# Mutations in a minibinder against the TNT 1-94 Pol polyprotein

The binder covered a largely helical surface of the retrovirus-related Pol polyprotein from transposon TNT 1-94, from fabids. On this surface, leucine, methionine and tyrosine side chains lay among lysines and arginines, beside an acidic patch. The 85-residue starting design had three helices, with helix 3 supplying most of the contacts.

Target sequence: MARETSAAAMRTKLEKLYMRKSLMNRLYLKQRLYSFKMQEGKSIKDQMDEFNKIIDDLANVYVKIDDEDQAVKLLSSLPKSYEHFVDAMLYGREQKLTLEEVQSALNSKELKKK

Starting binder sequence: MEESFLAKFIKLFSSNSENKEEFVKQAKKIFKEFEEEFLEEIKEEDDDDDDLGKPKRRFSPKILEDLKEDFYEIIKQFKKLFRKQ

Predicted structure:
Amino acid sequence: MARETSAAAMRTKLEKLYMRKSLMNRLYLKQRLYSFKMQEGKSIKDQMDEFNKIIDDLANVYVKIDDEDQAVKLLSSLPKSYEHFVDAMLYGREQKLTLEEVQSALNSKELKKK
Amino acid sequence: MEESFLAKFIKLFSSNSENKEEFVKQAKKIFKEFEEEFLEEIKEEDDDDDDLGKPKRRFSPKILEDLKEDFYEIIKQFKKLFRKQ
């Protein structure tokens, strides 16, 4: 028979695909990271926690992202109102940016708002 | 907010369960459209390498390449669900 047409056969095939969960999860997490953008008017701390969770989840499925790439992605994800903060982080640097530097500066900026 | 690639694959497979060639064509179109959104940002070529050690302002294309590899691997896995003609 050239083709299986039963609903049970189709469901079994889809279940086998879902059992390759690590591949599906990696695709989802990479899409999440690449598309990550912070929304204006929402807590920067909460959104930074969301970003960190994506990075942690990627590490748990063995996807490593260079630290500089993480830092640059976090900066590029900030709302437009942070344009001057982003420029200050990048201006006049001779060394590669690190994620810790971006997050520490963001935390300091958010503390001043209190 | 945007529907995940996996959700799109499942819908596309259900709609084309007997047409492997159309499934593959539409799946590749989905990624091409996603890729084009981000390549428009990259077309404004900043000179990322004008000084050694100067930080990049844009996300590395390596991550997009890694995403593409996984996307096409998923296409390959879905193709296995179709029978030979």

All structures and binding effects described here were predicted by computation, and none was measured in a laboratory. Residues belong to the binder unless identified as the target's.

## Mutant 1

L6->T/F34->M/I74->K/K84->G fell far behind the starting design in the prediction. L6 and I74 had packed against target M24, I74 also against target L23, and F34 against target Y34, while K84 had no steady partner. The mutant could not be placed reliably, perhaps because K74 brought a charge to a hydrophobic patch.

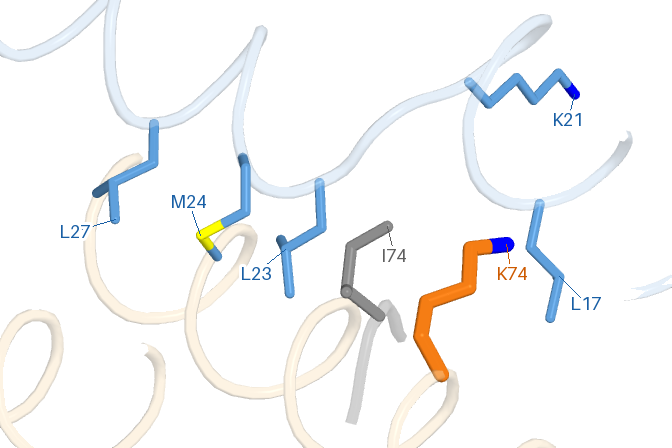
I74->K near target L23, M24 and L27, with the old side chain gray, the new one orange and target residues blue. Only one of the repeated predictions is pictured each time, with dashes for its possible hydrogen bonds; the text goes by what most predictions agree on, which may be fewer bonds.

## Mutant 2

With L6->V/F38->V/K56->L, predicted affinity rose, making this the best design so far. In helix 1, V6 kept target M24 and added target Y28, while V38 in helix 2 retained target Y34. Position 56 only grazed the target before and after. The binder shifted, bringing I10 and F78 onto target M24 and taking F13 off target M10 and L14, so the gain may reflect a better overall fit.

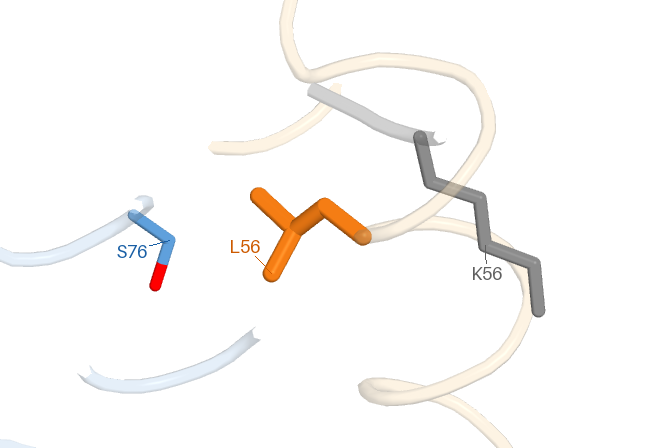
K56->L beside target S76, with the old binder overlaid on the new pose.

## Mutant 3

S4->V/F5->V/E41->Q/F59->Y was predicted to weaken binding greatly. S4 had touched target Y28, F5 had covered target L27 and Q31, and F59 had rested on target Y34, D69 and K73. Glutamine also removed the charge that paired E41 with target K37. No dependable binding mode emerged to separate these effects.

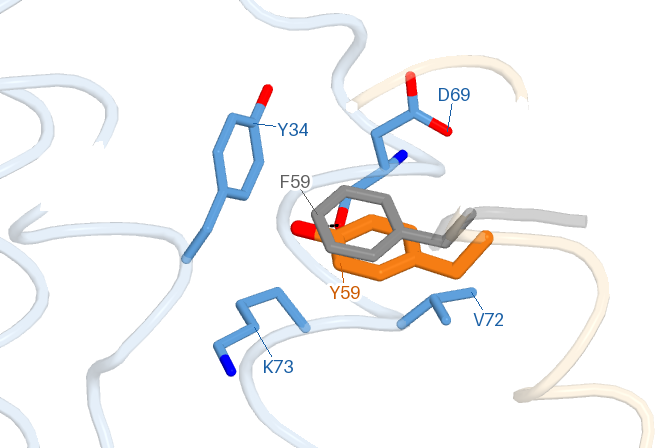
F59->Y among target Y34, D69, V72 and K73.

## Mutant 4

Predicted affinity fell sharply with F5->R/D50->G/I74->V/L81->F. F5 and I74 had together covered target L23, M24 and L27, L81 had met target R20, and loop residue D50 had no regular contact. The new pose was uncertain, but a charge at position 5 and a shorter side chain at 74 could both have eroded hydrophobic packing.

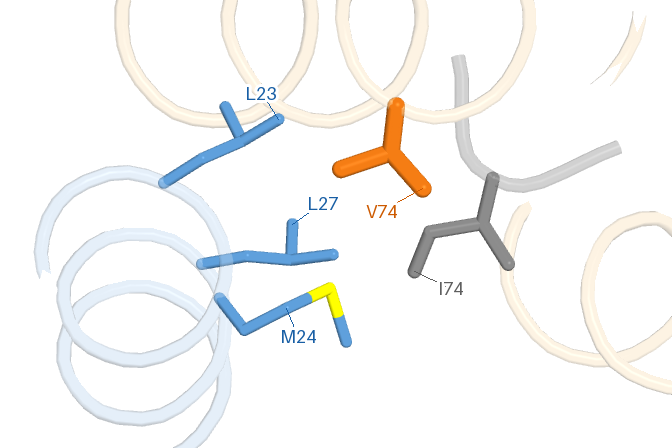
I74->V beside target L23, M24 and L27.

## Mutant 5

F5->A/S60->Y/I63->V came out far behind in the prediction. In helix 3, S60 had hydrogen-bonded to target Y34, and I63 had packed on the same residue. A bulky tyrosine may have crowded this site, while alanine removed the ring that had covered target L27. The binder found no convincing placement.

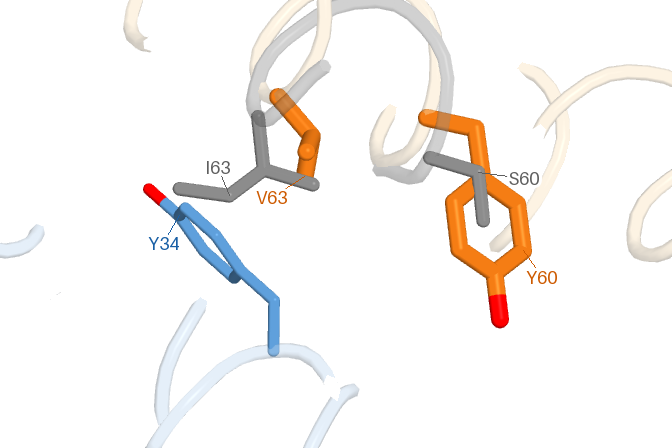
I63->V and S60->Y around target Y34.

## Mutant 6

F34->M/E73->Q/F78->E caused a large drop in predicted affinity. F34 had contacted target Y34, E73 target L23, and F78 target R20 and M24. Glutamate was probably a poor substitute for a ring lying against methionine, although the complex was too uncertain to confirm this.

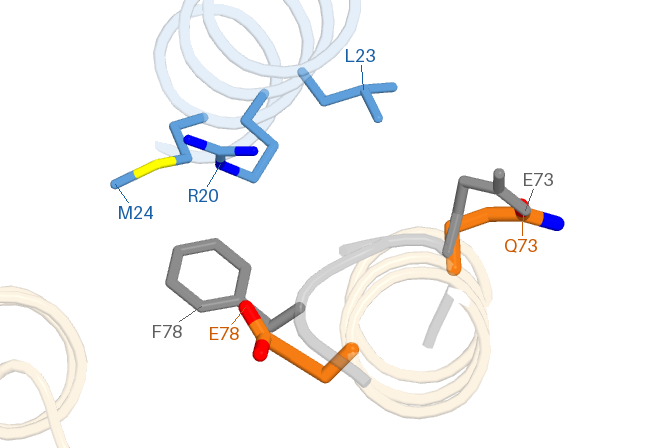
F78->E and E73->Q near target R20, L23 and M24, with the mutant overlaid on the earlier pose.

## Mutant 7

For L52->I/R58->K/F59->Y/E73->Y, predicted binding was much weaker. L52 had lacked a steady partner, R58 had formed a salt bridge with target E68, and E73 had touched target L23. As in mutant 3, tyrosine at 59 coincided with an unresolved pose. Its added hydroxyl may fit poorly near target D69 and K73, but neither mutant isolated it.

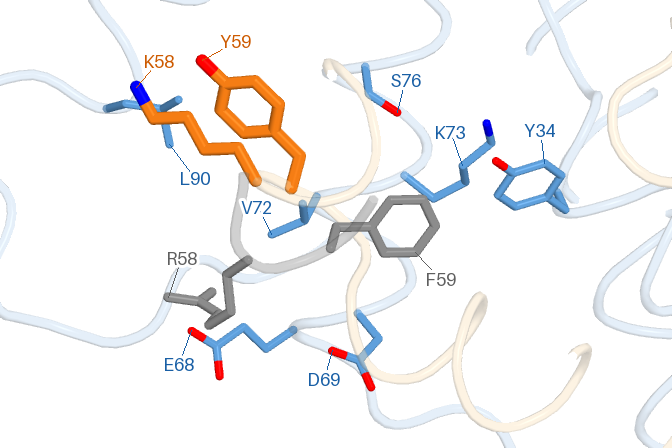
F59->Y and R58->K near target Y34, E68, D69 and K73.

## Mutant 8

F59->I/S60->D/F78->Y lowered predicted affinity steeply. It removed the ring at 59, replaced the serine bonded to target Y34 with an acid, and added a hydroxyl to the ring that had met target R20 and M24. Without a trustworthy pose, the cause remained open.

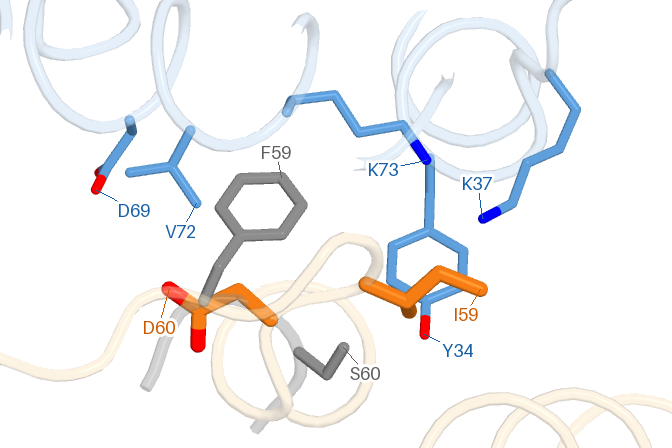
F59->I and S60->D near target Y34, K37, D69 and K73, with the mutant overlaid on the earlier pose.

## Mutant 9

F13->L/L67->M came out ahead in the prediction, and both mutations were carried forward. L13 reached target M24, whereas F13 had lost steady contact. M67 kept target K30 and Q31 but exchanged target Y34 for L27, possibly helped by its flexible, unbranched side chain. The binder shifted again: F9 took over from V6 on target M24, and E41 gained a hydrogen bond to target Y34.

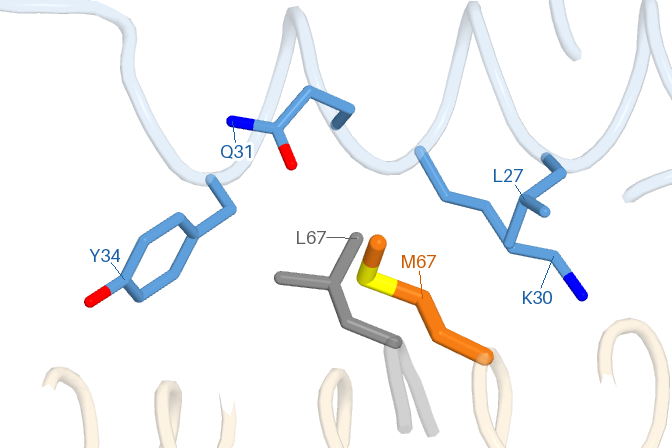
L67->M among target L27, K30, Q31 and Y34.

## Mutant 10

R58->Y/D70->I was predicted to weaken binding severely. R58 had paired with target E68, and D70 with target R26 and K30. Y58 made no lasting contact, and I70 packed against target L23, L27 and K30. The added hydrophobic contact apparently could not repay the lost salt bridges.

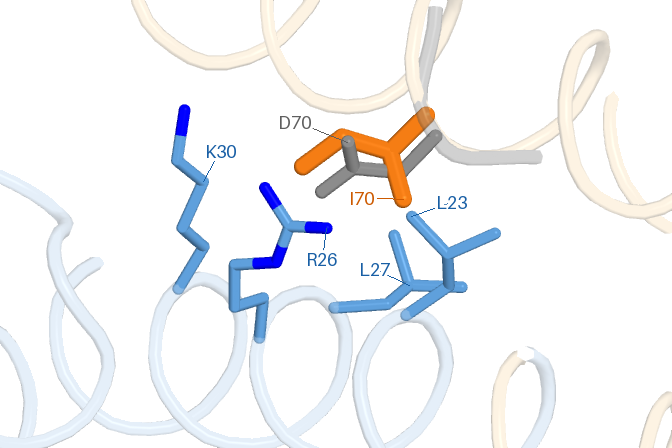
D70->I beside target L23, R26, L27 and K30.

## Mutant 11

With I10->T/F59->A/M67->I/E73->Q, predicted affinity fell far below that of the best design so far. I10 had packed on target M24, F59 on target L33, D69 and K73, M67 on target L27, K30 and Q31, and E73 on target L23. Losing the F59 ring was a plausible cause, but no reliable arrangement was obtained.

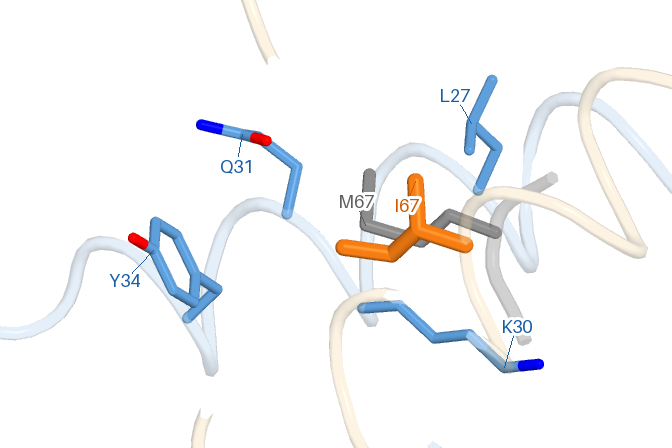
M67->I among target L27, K30, Q31 and Y34.

## Mutant 12

P55->M/D66->S/E73->A/I74->L, all in helix 3, was predicted to strengthen binding and became the best design so far. P55 had only brushed target V72, whereas M55 packed on target V72 and L90. Nearby, L52 gained target L75 and S76, suggesting better use of this largely hydrophobic patch.

S66 replaced a salt bridge to target K30 with a hydrogen bond, and A73 kept target L23. L74 held target L23 and M24 while trading target L27 for R20. I10 and L13 both lost target M24.

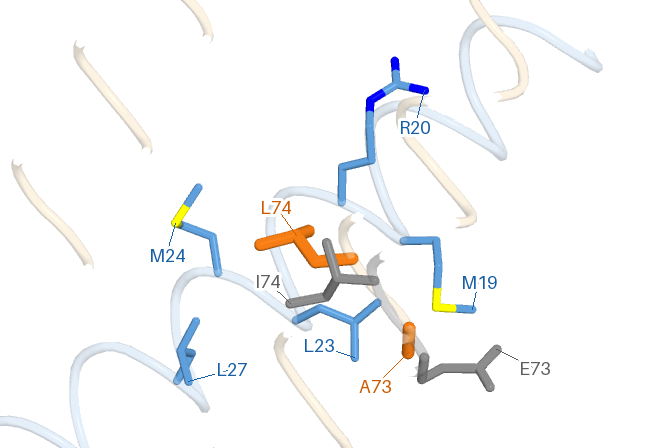
I74->L and E73->A near target R20, L23, M24 and L27.

## Mutant 13

F5->M/D51->K/Q77->N raised predicted affinity, and all three mutations were kept. M5 preserved packing on target L27, and new hydrogen bonds joined target Q31 to S4 and, through backbone atoms, to M5 and V6. Position 51 traded packing on target L90 for a hydrogen bond to the backbone of target R93. N77 left target M19 but stayed on target R20, adding a backbone hydrogen bond. Together, these polar contacts may explain the gain.

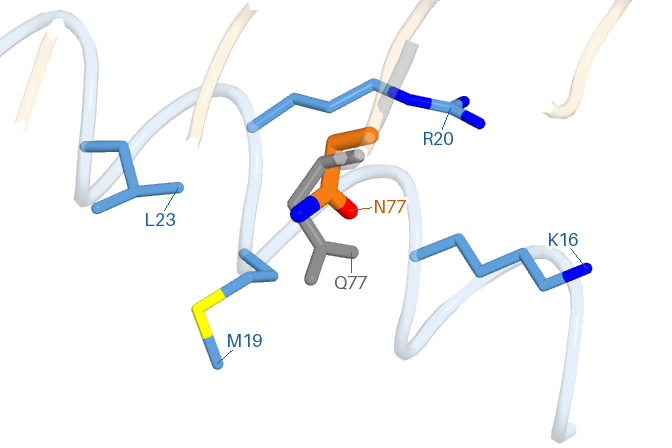
Q77->N near target K16, M19, R20 and L23.

## Mutant 14

The prediction placed S4->A/L56->F/D70->E far behind. A4 lost the hydrogen bond to target Q31, and F56 only skimmed target V72 and S76, where leucine had packed. E70 formed salt bridges with target R26 and K30 but gave up packing on target L27. M5 and V6 also lost contacts with target Q31, so retaining the acid apparently did not offset a looser fit.

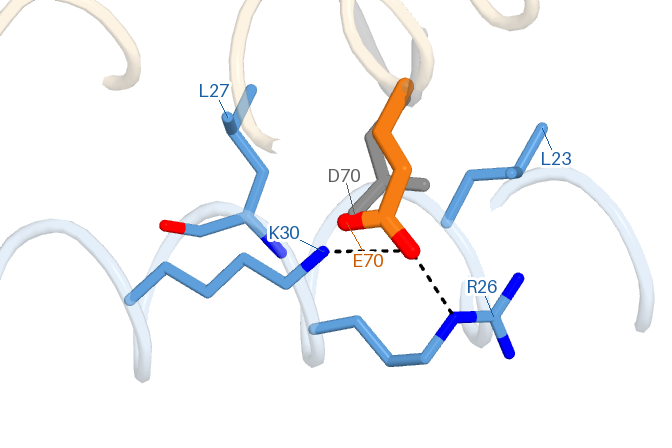
D70->E beside target L23, R26, L27 and K30.

## Mutant 15

Predicted affinity rose with S4->T/F78->H/K80->E/K84->L, which became the best design so far. Neither lysine near the end of helix 3 had held a steady contact. E80 now formed a salt bridge with target K16, and L84 packed on target T12 and K13, probably a better match for this basic stretch. T4 kept the hydrogen bond to target Q31 and added packing, while H78 largely withdrew from target R20.

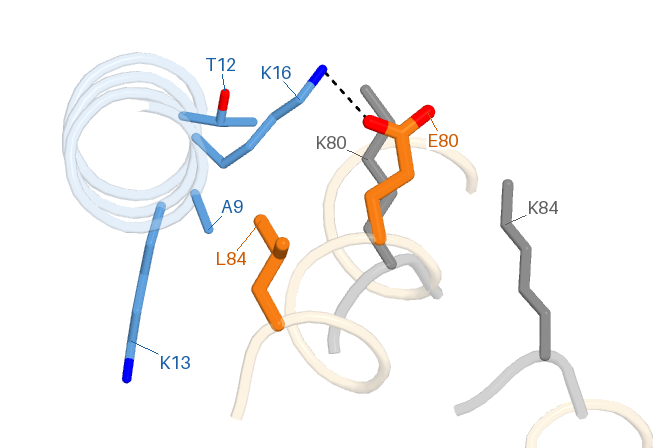
K84->L and K80->E near target T12, K13 and K16, with the old binder overlaid on the new pose.

## Mutant 16

M5->E/I10->E/D47->K/L84->S came out behind in the prediction. E5 lost target L27 and Q31, and S84 lost target T12 and K13. E10 stayed on target M24 and added a hydrogen bond to target Y28, while loop position 47 remained unengaged. Lost packing near both ends of the binder probably outweighed the new polar contacts.

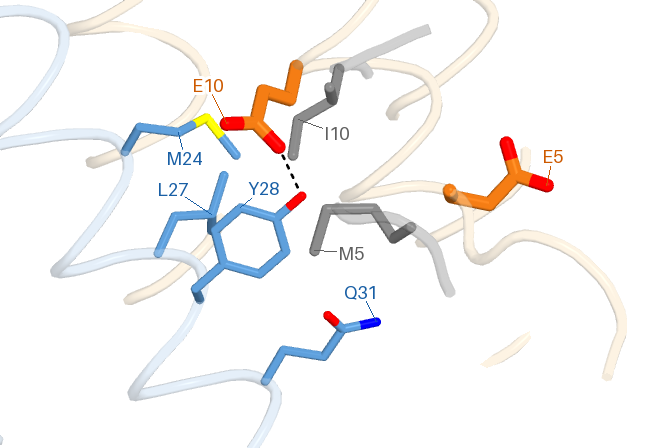
I10->E and M5->E near target M24, L27, Y28 and Q31.

## Mutant 17

M55->N/R58->S/L81->V/Q85->I was predicted to weaken binding. N55 kept target V72 but lost target E68, and S58 gave up the salt bridge to that same glutamate. V81 retained target K16 and L17, and position 85 went from grazing target K13 to no steady contact. Disengagement from target E68 seemed the likeliest explanation.

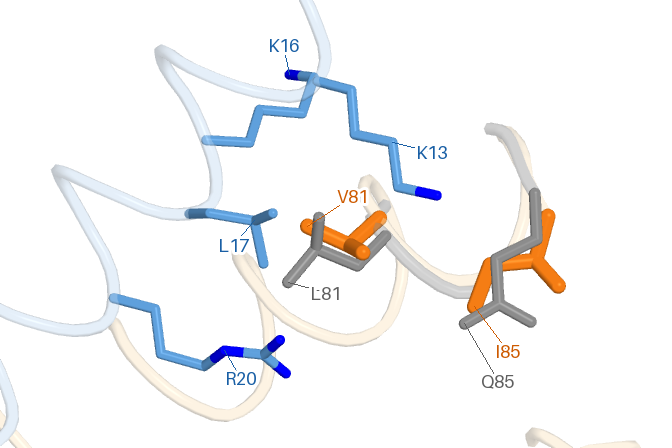
L81->V and Q85->I near target K13, K16, L17 and R20.

## Mutant 18

N16->G/L81->I left predicted affinity essentially unchanged and was not adopted. Binder loop position 16 had no steady partner in either form. I81 packed on target K16 and L17 as leucine had, although N77 lost its packing on target K16 and M19.

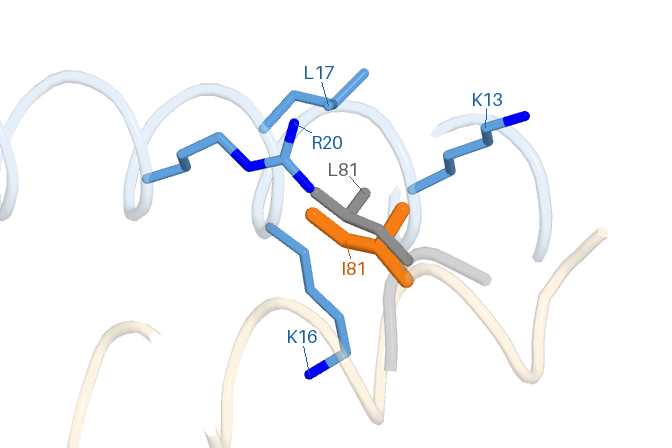
L81->I beside target K13, K16, L17 and R20.

## Mutant 19

I63->L/L81->I came out about level in the prediction and was not kept. L63 retained target K30 and Y34 and added target L33. I81 again preserved the contacts of leucine, and N77 lost the same packing as before. Both mutated positions appeared to tolerate either isomer.

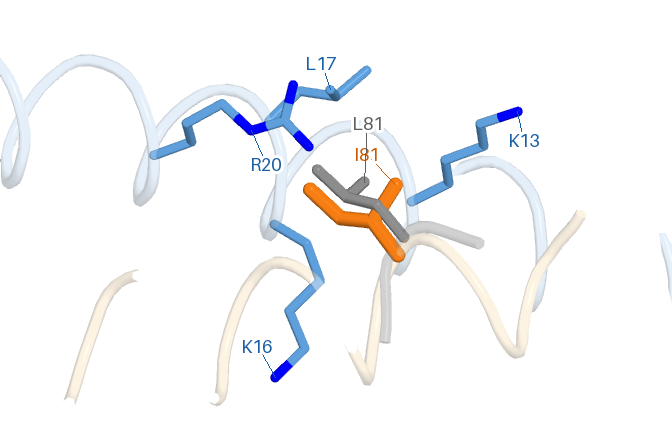
L81->I near target K13, K16, L17 and R20.

## The best design and what the target favors

Mutant 15 was the best design overall, far ahead of the start in the prediction. It combined the mutations of mutants 2, 9, 12, 13 and 15.

Final binder sequence: MEETMVAKFIKLLSSNSENKEEFVKQAKKIFKEFEEEVLEEIKEEDDDDDKLGKMLRRFSPKILESMKEDFYALIKNHKELFRLQ

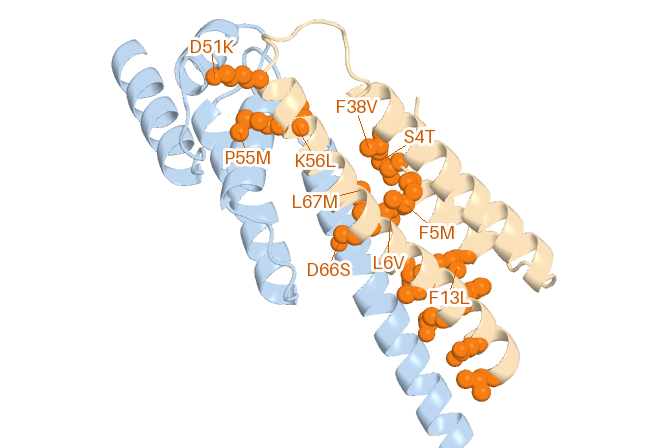
The final complex, with the target pale blue, the binder pale orange and side chains that differ from the start as orange spheres.

Because mutations always came in groups, preferences at single positions remain inferences. The predictions favored a hydrophobic face along helix 3: M67, F71, A73 and L74 over target L23, M24 and L27; F59 against target L33, D69 and K73; and L52, M55 and L56 around target V72, L75 and S76. Leucine or isoleucine served at positions 63 and 81, and L84 extended the face to target T12 and K13. Helix 1 added nonpolar packing on target M24 and L27, positions 4 to 6 hydrogen-bonded to target Q31, and helix 2 met target Y34 through F34, V38 and E41.

Around this packing, the predictions favored complementary charges, with D70 facing target R26 and K30, E80 facing target K16, and R58 and K62 facing target D66, E68 and D69. They disfavored mutants that replaced F59, removed the charge at 58 or 70, put a charge at 74 or 78, or placed a small or charged side chain at position 5.